Student: The target is a CoA-binding domain-containing protein: MDVKEVFKLKTIAVVGASRDPAKWAHVVPLYLKQMGYRIIPINPSAGEILGERAYKSLLEVPEPVDVVQVFRPSEEVPKIAEEVLKRRRERGDVKVVWLQLGIRAPPGVREALEREGIALFEDMCMMETHARLFGHTPLQPQGGKG

The starting design is a 94-residue minibinder: GEEDIDGLSDAEMRQVSRDPALLERFLRPQEIAIDVYAEKGGSPALEEAMVALAQRAFPRFSGADAEELRRILREAPSADEAHEGLLRIVERVR

Predicted starting complex, target first:
């Protein structure tokens, strides 16, 4: 999948999203929400992040998910990938797994995801990539995209 | 730690002023935020994140440095000048 195609998708589940405004795991999803993406926070310790209901795991999200964005250490990526693959098999969603800066998939995880038709991006920032590709696009109004 | 996954750990943050590779990693998302701010207009969330992260990275980063950083973000005539302003603060406080 070309990286431009990722930003044509709509719904982003954010594993490791943070309520702390001094964390990139808060700032990056806020940016994406302002650009018009549907943000679904995943954090076992919080009920609400960025004004959105948070879920304890990806498996508990009731709506379709296009992108799984990860702000968790690389050693947790295999467990997250297992949840993605379970969701893919049971619901047929998740087209992309996106590992943020400093986060990489251990050996075998890429192959397992790609076998199911899931694109993997690693050690990349969605905010940076979006801004570079669409930097001259005006911001969309927040809250108008329910 | 887990809290700093898209950034530097607490241990790494304590070494930013002395380690050029860690400084580059610290600055990378800050420079991205400047570009987003310049293109999309004011964002209090980006300003506060940048200030808070600088406070964590540089013990000598003062309240006056925070006000200067906010002024640079709001008033710099270009992203390039905002980048230069950030680097001037960093060189002074590192």
């Amino acid at each position: 999948m070309d990286v431009k195609e990722v930003f044509k998708l709509k719904t982003i589940a954010v594993v490791g999203a943070s309520r702390d405004p001094a964390k990139w795991a808060h700032v990056v999803p806020l940016y994406l929400k302002q650009m018009g993406y549907r943000i679904i926070p995943i954090n076992p310790s919080a009920g609400e992040i960025l004004g959105e209901r948070a879920y304890k795991s990806l498996l508990e999200v009731p709506e379709p998910v296009d992108v799984v964005q990860v702000f968790r250490p690389s050693e947790e990526v295999p467990k997250i990938a297992e949840e993605v693959l379970k969701r893919r098999r049971e619901r047929g969603d998740v087209k992309v797994v996106w590992l943020q800066l400093g986060i990489r998939a251990p050996p075998g995880v890429r192959e397992a995801l790609e076998r199911e038709g899931i694109a993997l991006f690693e050690d990349m920032c969605m905010m940076e990539t979006h801004a570079r590709l669409f930097g001259h696009t005006p911001l969309q109004p927040q809250g108008g995209k329910g | 730690g887990e809290e700093d996954i898209d950034g530097l750990s607490d241990a790494e943050m304590r070494q930013v002023s002395r380690d050029p590779a860690l400084l580059e990693r610290f600055l990378r998302p800050q420079e991205i935020a400047i570009d987003v701010y310049a293109e999309k207009g004011g964002s209090p969330a980006l300003e506060e994140a940048m200030v808070a992260l600088a406070q964590r990275a540089f013990p000598r980063f003062s309240g006056a440095d925070a006000e200067e950083l906010r002024r640079i973000l709001r008033e710099a005539p270009s992203a390039d000048e905002a980048h230069e302003g950030l680097l001037r603060i960093v060189e002074r406080v590192r």

What does the site look like?

Tutor: The target's helices present hydrophobic W24, Y31, M35 and M127, along with acidic E128. Its loops add K23, F71, R72, P73, Q100, L101 and I103. The binder faces them with its N-terminal loop and helices 2 and 3. All structures and binding outcomes here are computed predictions, not measurements. Each mutant is compared with the template, the best design so far.

Student: Binder I5 rests against target F71, R72, P73 and I103, while binder E39 grazes target G135 and T137. Is I5→D/E39→R beneficial, detrimental or neutral?

Tutor: Detrimental, as predicted, with no reliable pose. Putting a carboxylate in a largely hydrophobic patch is probably costly, but neither mutation is tested alone.

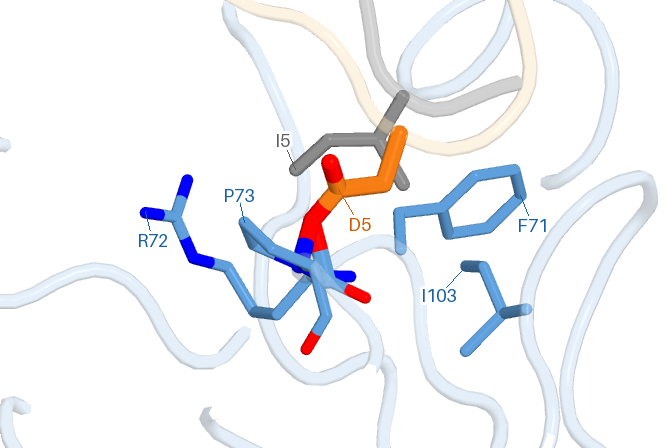
I5→D near target F71, R72, P73 and I103, with the old side chain gray, the new one orange and target residues blue. The close-ups each come from a single predicted structure, whose polar contacts are dashed; some don't hold up in repeat predictions, and the text doesn't count them.

Student: Binder G7, in the same loop, brushes target W24. Is G7→I good or bad for binding?

Tutor: Very bad, in the prediction. The complex is uncertain, but the loop may need glycine's small size or backbone freedom.

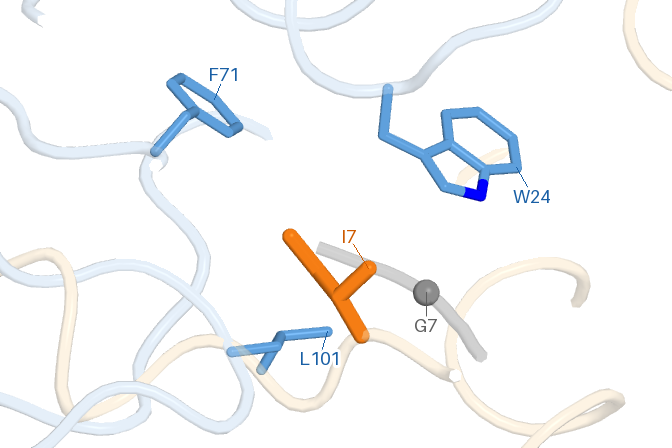
G7→I overlaid on the template pose, with target W24, F71 and L101.

Student: L53, on binder helix 3, packs against target W24. Is binding lower or higher after L53→K?

Tutor: Predicted binding is far lower, and no dependable pose emerges. Lysine presumably brings a charge where the indole ring prefers a nonpolar neighbor.

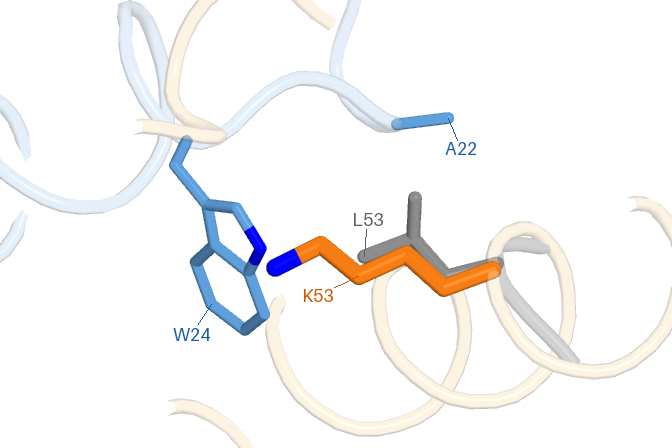
L53→K overlaid on the template pose, with target A22 and W24.

Student: R28, on binder helix 2, lightly contacts target L101, D123 and E128. How would you rate R28→T?

Tutor: Most likely very harmful. There is no trustworthy pose to inspect, though losing a positive charge near two acidic residues could matter.

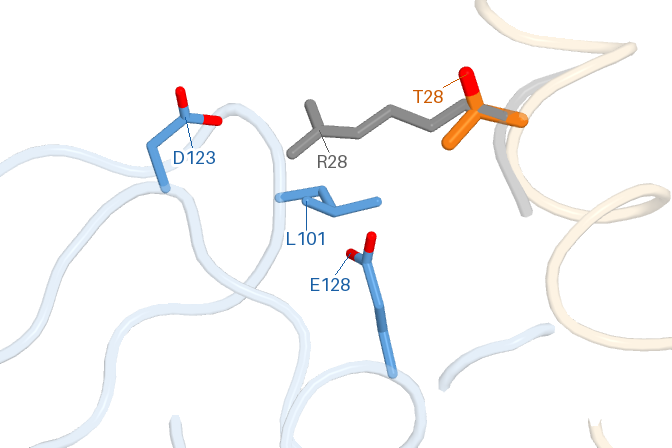
R28→T overlaid on the template pose, with target L101, D123 and E128.

Student: Binder loop residue E2 forms a salt bridge with target R72 but also sits near target E76. How does E2→Y compare with the template?

Tutor: It is predicted to bind worse, and its placement is unclear. Losing the salt bridge may outweigh any relief from repulsion.

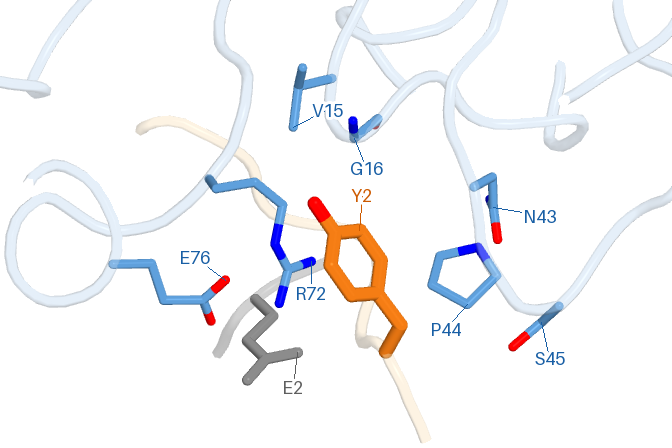
E2→Y overlaid on the template pose, with target residues including R72 and E76.

Student: K40, on binder helix 2, lies against target M35 and L139 and hydrogen-bonds to the target's T137 backbone. Which label fits K40→I?

Tutor: Strongly detrimental, by prediction, without a settled pose. Isoleucine lacks lysine's reach and its hydrogen-bonding amine, and either could be needed.

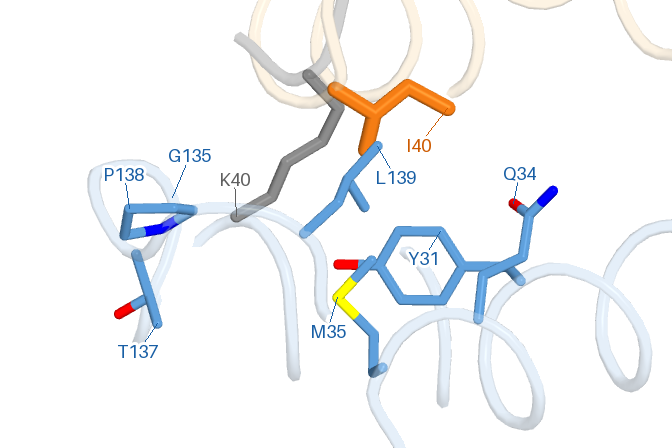
K40→I overlaid on the template pose, with target residues including M35, T137 and L139.

Student: Binder loop residue E3 just reaches target K23. Good or bad: E3→L?

Tutor: Bad for predicted binding. No clear pose results, but the acid may offer a useful attraction to that lysine even without close contact.

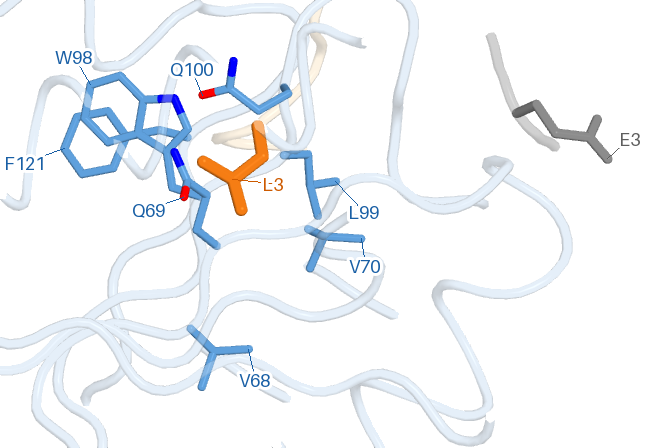
E3→L overlaid on the template pose, with target residues including V70, W98 and Q100.

Student: Binder D6 touches target W24 and F71, and hydrogen-bonds to target Q100 and the L101 backbone. Does D6→L lower or raise binding?

Tutor: It lowers predicted binding sharply, leaving the pose unresolved. Leucine's side chain cannot make those hydrogen bonds and may be too bulky here.

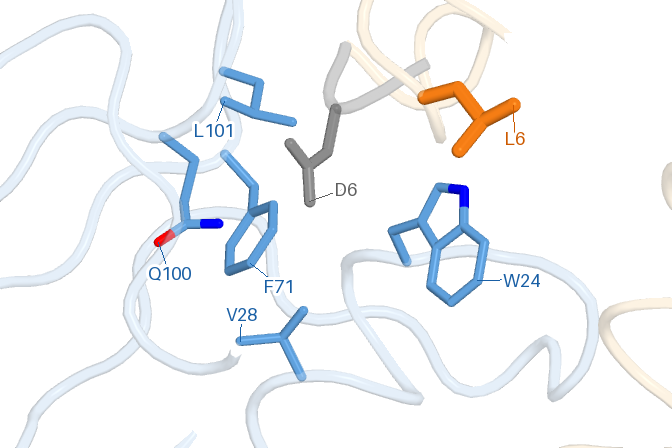
D6→L overlaid on the template pose, with target W24, F71, Q100 and L101.

Student: Binder D6 has those same contacts, and P29, on helix 2, leans on target W24. How does D6→G/P29→Y rate?

Tutor: Most likely very beneficial, and it becomes the template. The modeled pose shifts. Binder G6 hydrogen-bonds through its backbone to target Q100, and Y29 packs against target W24, C125 and M127. Binder L8 gains packing and a backbone hydrogen bond with target W24, and binder R25 forms a salt bridge with target E128. Binder I32 loses its contact with E128, while binder R56 no longer sits near the like-charged target K23.

Glycine may let the loop settle closer while tyrosine covers more hydrophobic surface, but the credit cannot be divided between them.

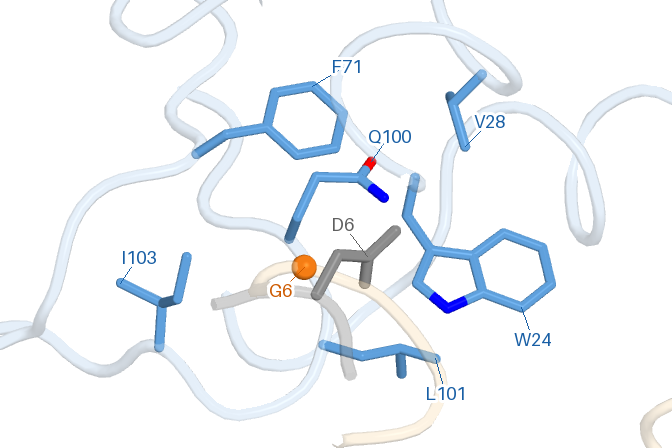
D6→G with target W24, F71, Q100, L101 and I103.

Student: E31, on binder helix 2, has no steady target contact. How does E31→R compare with the new template?

Tutor: It is predicted to bind better and is carried forward. R31 makes no lasting contact either, but binder Y29 gains packing and a hydrogen bond with target E128, and binder K40 hydrogen-bonds to the target's Q34 backbone. The effect seems indirect, perhaps electrostatic.

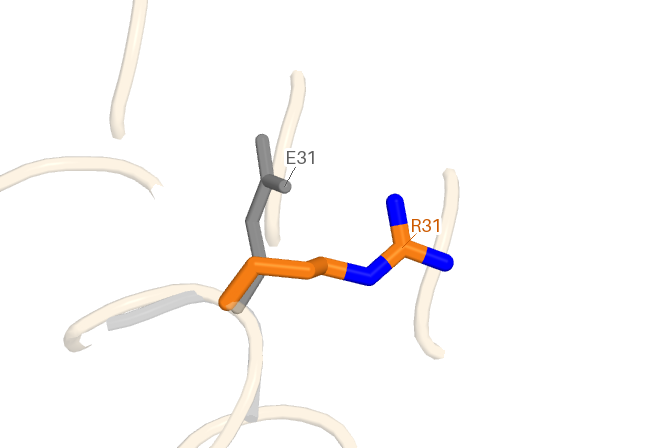
E31→R, with no target residue close enough to draw.

Student: A45, on binder helix 3, sits against target L30. Is A45→E beneficial, detrimental or neutral?

Tutor: Neutral in the prediction, so the template stays. Glutamate keeps the L30 contact, and binder E2 regains its salt bridge with target R72. The new charge can probably remain in solvent.

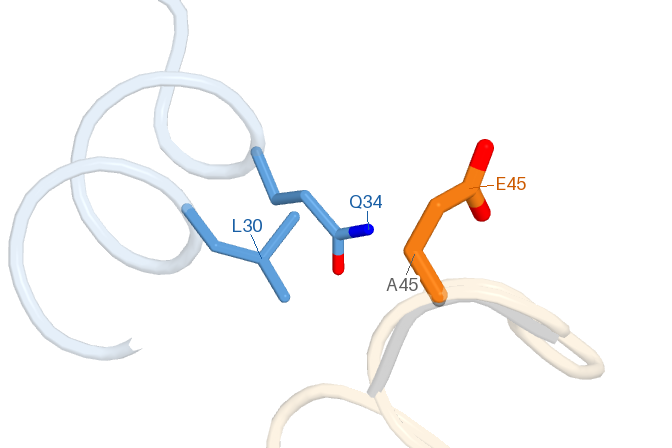
A45→E with target L30 and Q34.

Student: In the template, binder E2 hydrogen-bonds through its backbone to target K23. Is E2→D good or bad?

Tutor: Neither, by prediction, and it is not kept. The backbone bond persists. Since aspartate is tolerated where tyrosine fares worse, negative charge may matter more than length.

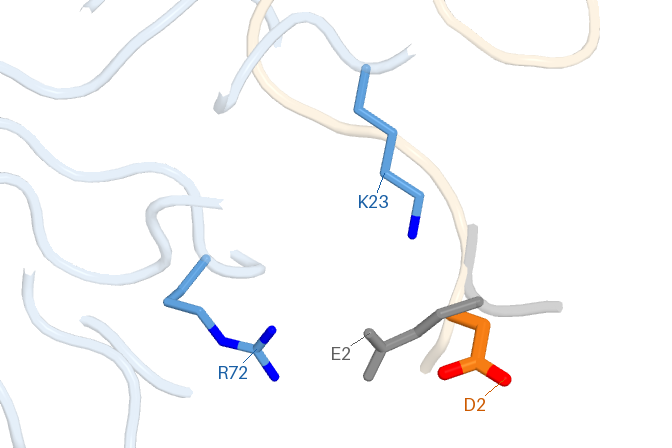
E2→D with target K23 and R72.

Student: L46, on binder helix 3, contacts target L30 and Q34. Is binding lower or higher after L46→N?

Tutor: Much lower, as modeled, with no convincing pose. Polar asparagine is probably a poor replacement for leucine against this target helix.

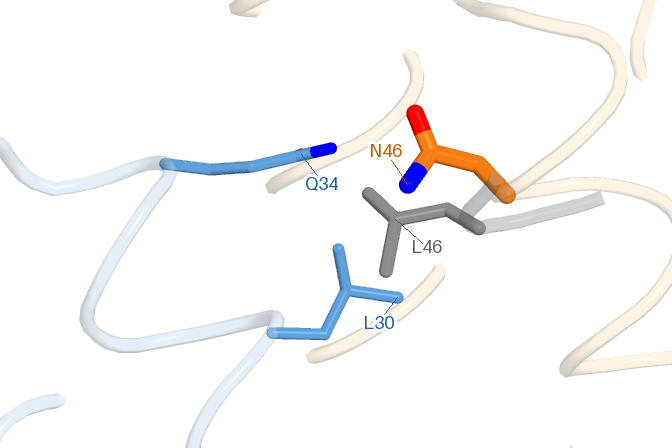
L46→N overlaid on the template pose, with target L30 and Q34.

Student: H83, on binder helix 5, makes no stable contact with the target. How would you rate H83→F?

Tutor: Neutral, most likely, so the template is unchanged. Phenylalanine also stays clear of the target, which would explain the indifference.

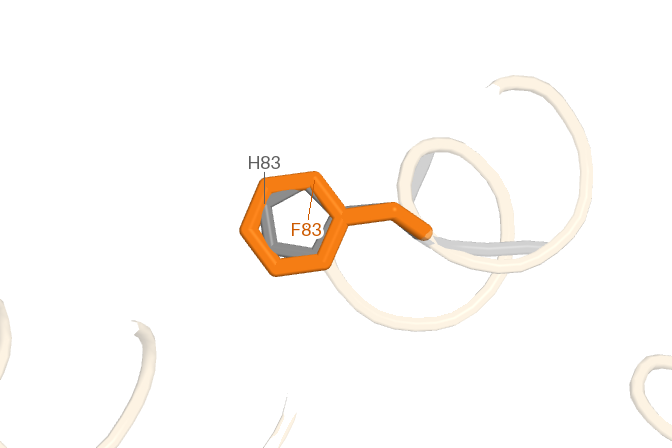
H83→F, with no target residue near enough to show.

Student: A49, on binder helix 3, skims target P21, V27 and L30. How does A49→G compare with the template?

Tutor: It is expected to bind worse. Only a faint contact with P21 remains. Removing the methyl group may leave a gap, and glycine may also loosen the helix.

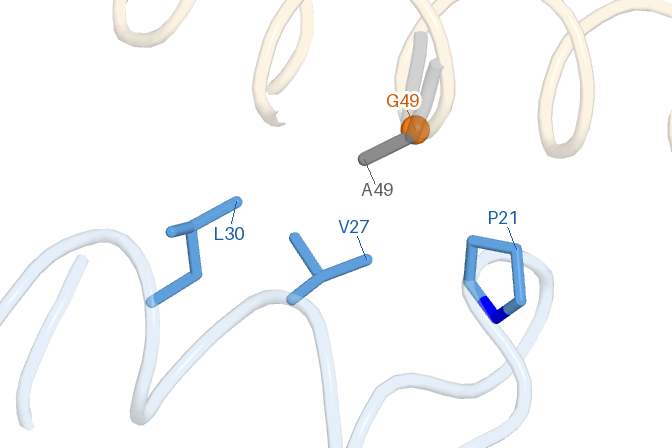
A49→G with target P21, V27 and L30.

Student: Binder D4 lies against target K23 and W24 and hydrogen-bonds to the W24 backbone. Binder I5 still covers target F71, R72, P73 and I103. Which label fits D4→E/I5→M?

Tutor: Detrimental, according to the prediction. E4 preserves the aspartate's contacts, whereas M5 keeps only I103. That suggests branched isoleucine fits the patch better than flexible methionine, although the mutations are not separated.

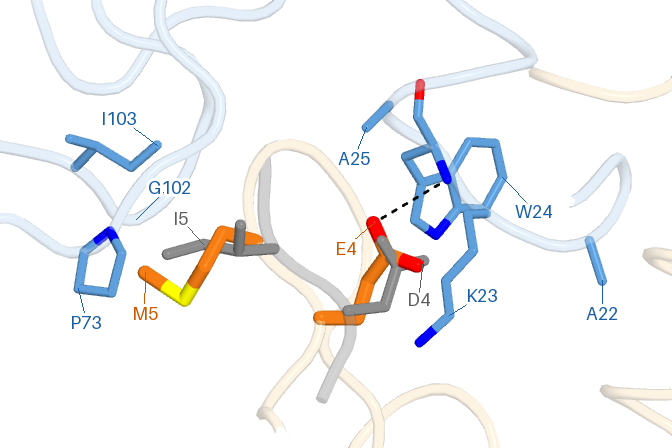
D4→E/I5→M with target residues including K23, W24, P73 and I103.

Student: A33, on binder helix 2, has no consistent target contact in this template. Good or bad for binding: A33→L?

Tutor: Good, as predicted, and this mutant becomes the template. L33 reaches target V27, plausibly filling hydrophobic space that alanine leaves open. The gain comes even though binder K40 and L46 stop packing against target Q34 and binder S43 loses its hydrogen bond to it.

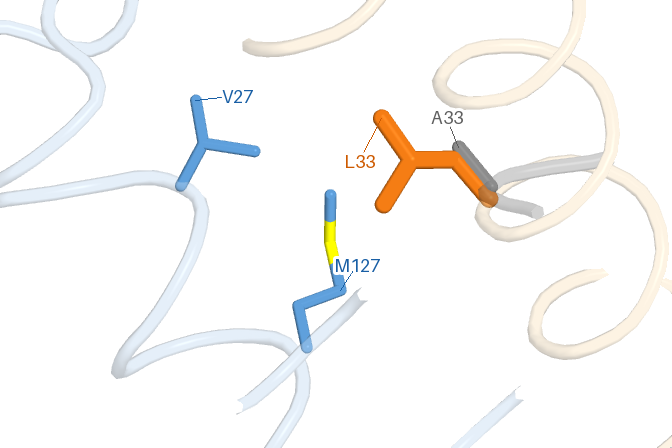
A33→L with target V27 and M127.

Student: R25, on binder helix 2, now only brushes target L101, and binder loop residue S43 grazes target Q34. Is binding lower or higher after R25→L/S43→R?

Tutor: Far lower in the prediction, with no reliable placement. Such light contacts do not explain the drop, and either mutation could be responsible.

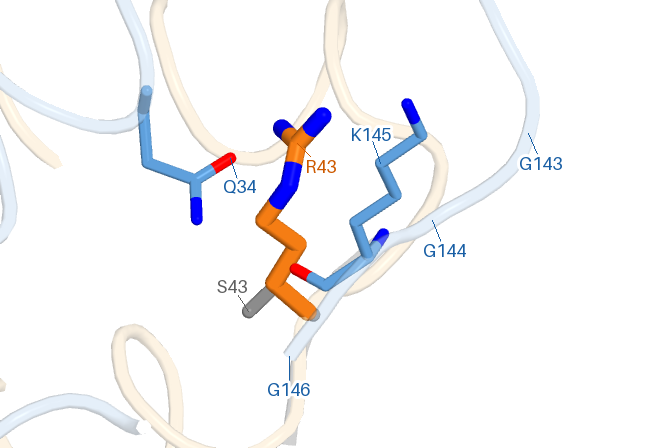
S43→R overlaid on the template pose, with target Q34 and G143 through G146.

Student: Binder G6 uses its backbone to hydrogen-bond with target Q100 and the L101 backbone. How does G6→L rate?

Tutor: Very harmful, most likely. The modeled pose shifts, and L6 loses both bonds, merely grazing L101. Binder D4 loses its hold on target K23 and W24. Binder Y29 picks up target C125, but binder R56 again approaches the like-charged K23. Leucine fares badly here in place of either aspartate or glycine, which suggests its bulk pushes the loop out of position.

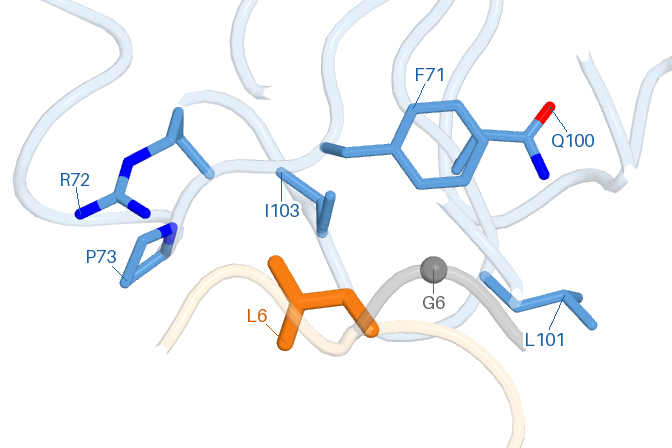
G6→L with target residues including F71, Q100, L101 and I103.

Student: Which design ranks best overall?

Tutor: The one carrying D6→G/P29→Y/E31→R/A33→L, which is predicted to bind far better than the start and has a confidently modeled interface. Its sequence is: GEEDIGGLSDAEMRQVSRDPALLERFLRYQRILIDVYAEKGGSPALEEAMVALAQRAFPRFSGADAEELRRILREAPSADEAHEGLLRIVERVR

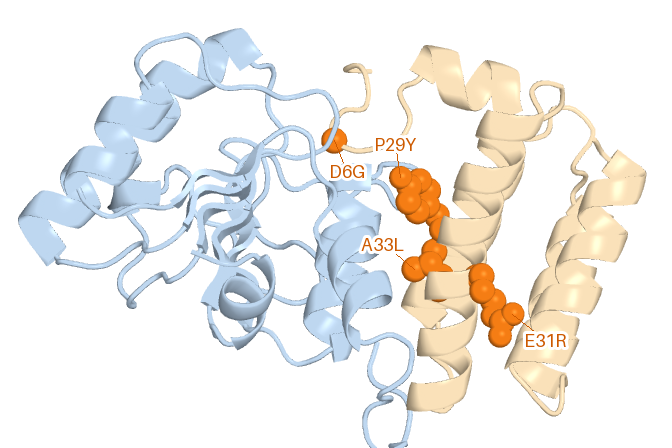
The final complex, with the target pale blue, the binder pale orange and side chains that differ from the start as orange spheres.

Student: So what does this target want from a binder?

Tutor: The predictions favor hydrophobic cover around target W24, supplied by binder L8, M13, Y29 and L53. Tyrosine at binder position 29 also reaches target M127 and hydrogen-bonds to target E128, though its benefit is seen only together with G6. Nearby, they favor binder leucines at 33 and 46 against target V27 and L30, and alanine over glycine at 49.

In the binder's loop, they favor acids at 2 and 3, isoleucine at 5 against the target's F71 patch, and glycines at 6 and 7, with the G6 backbone bonding to target Q100 and L101. On helix 2, they favor R28 paired with target E128, K40 reaching the target's Q34 backbone, and arginine at 31, apparently for indirect reasons. Binder positions 45 and 83 tolerate the mutations tried.

They weigh against bulky side chains at binder positions 6 and 7, polar or charged replacements for the leucines at 46 and 53, and trading the long basic side chains at 28 and 40 for shorter neutral ones.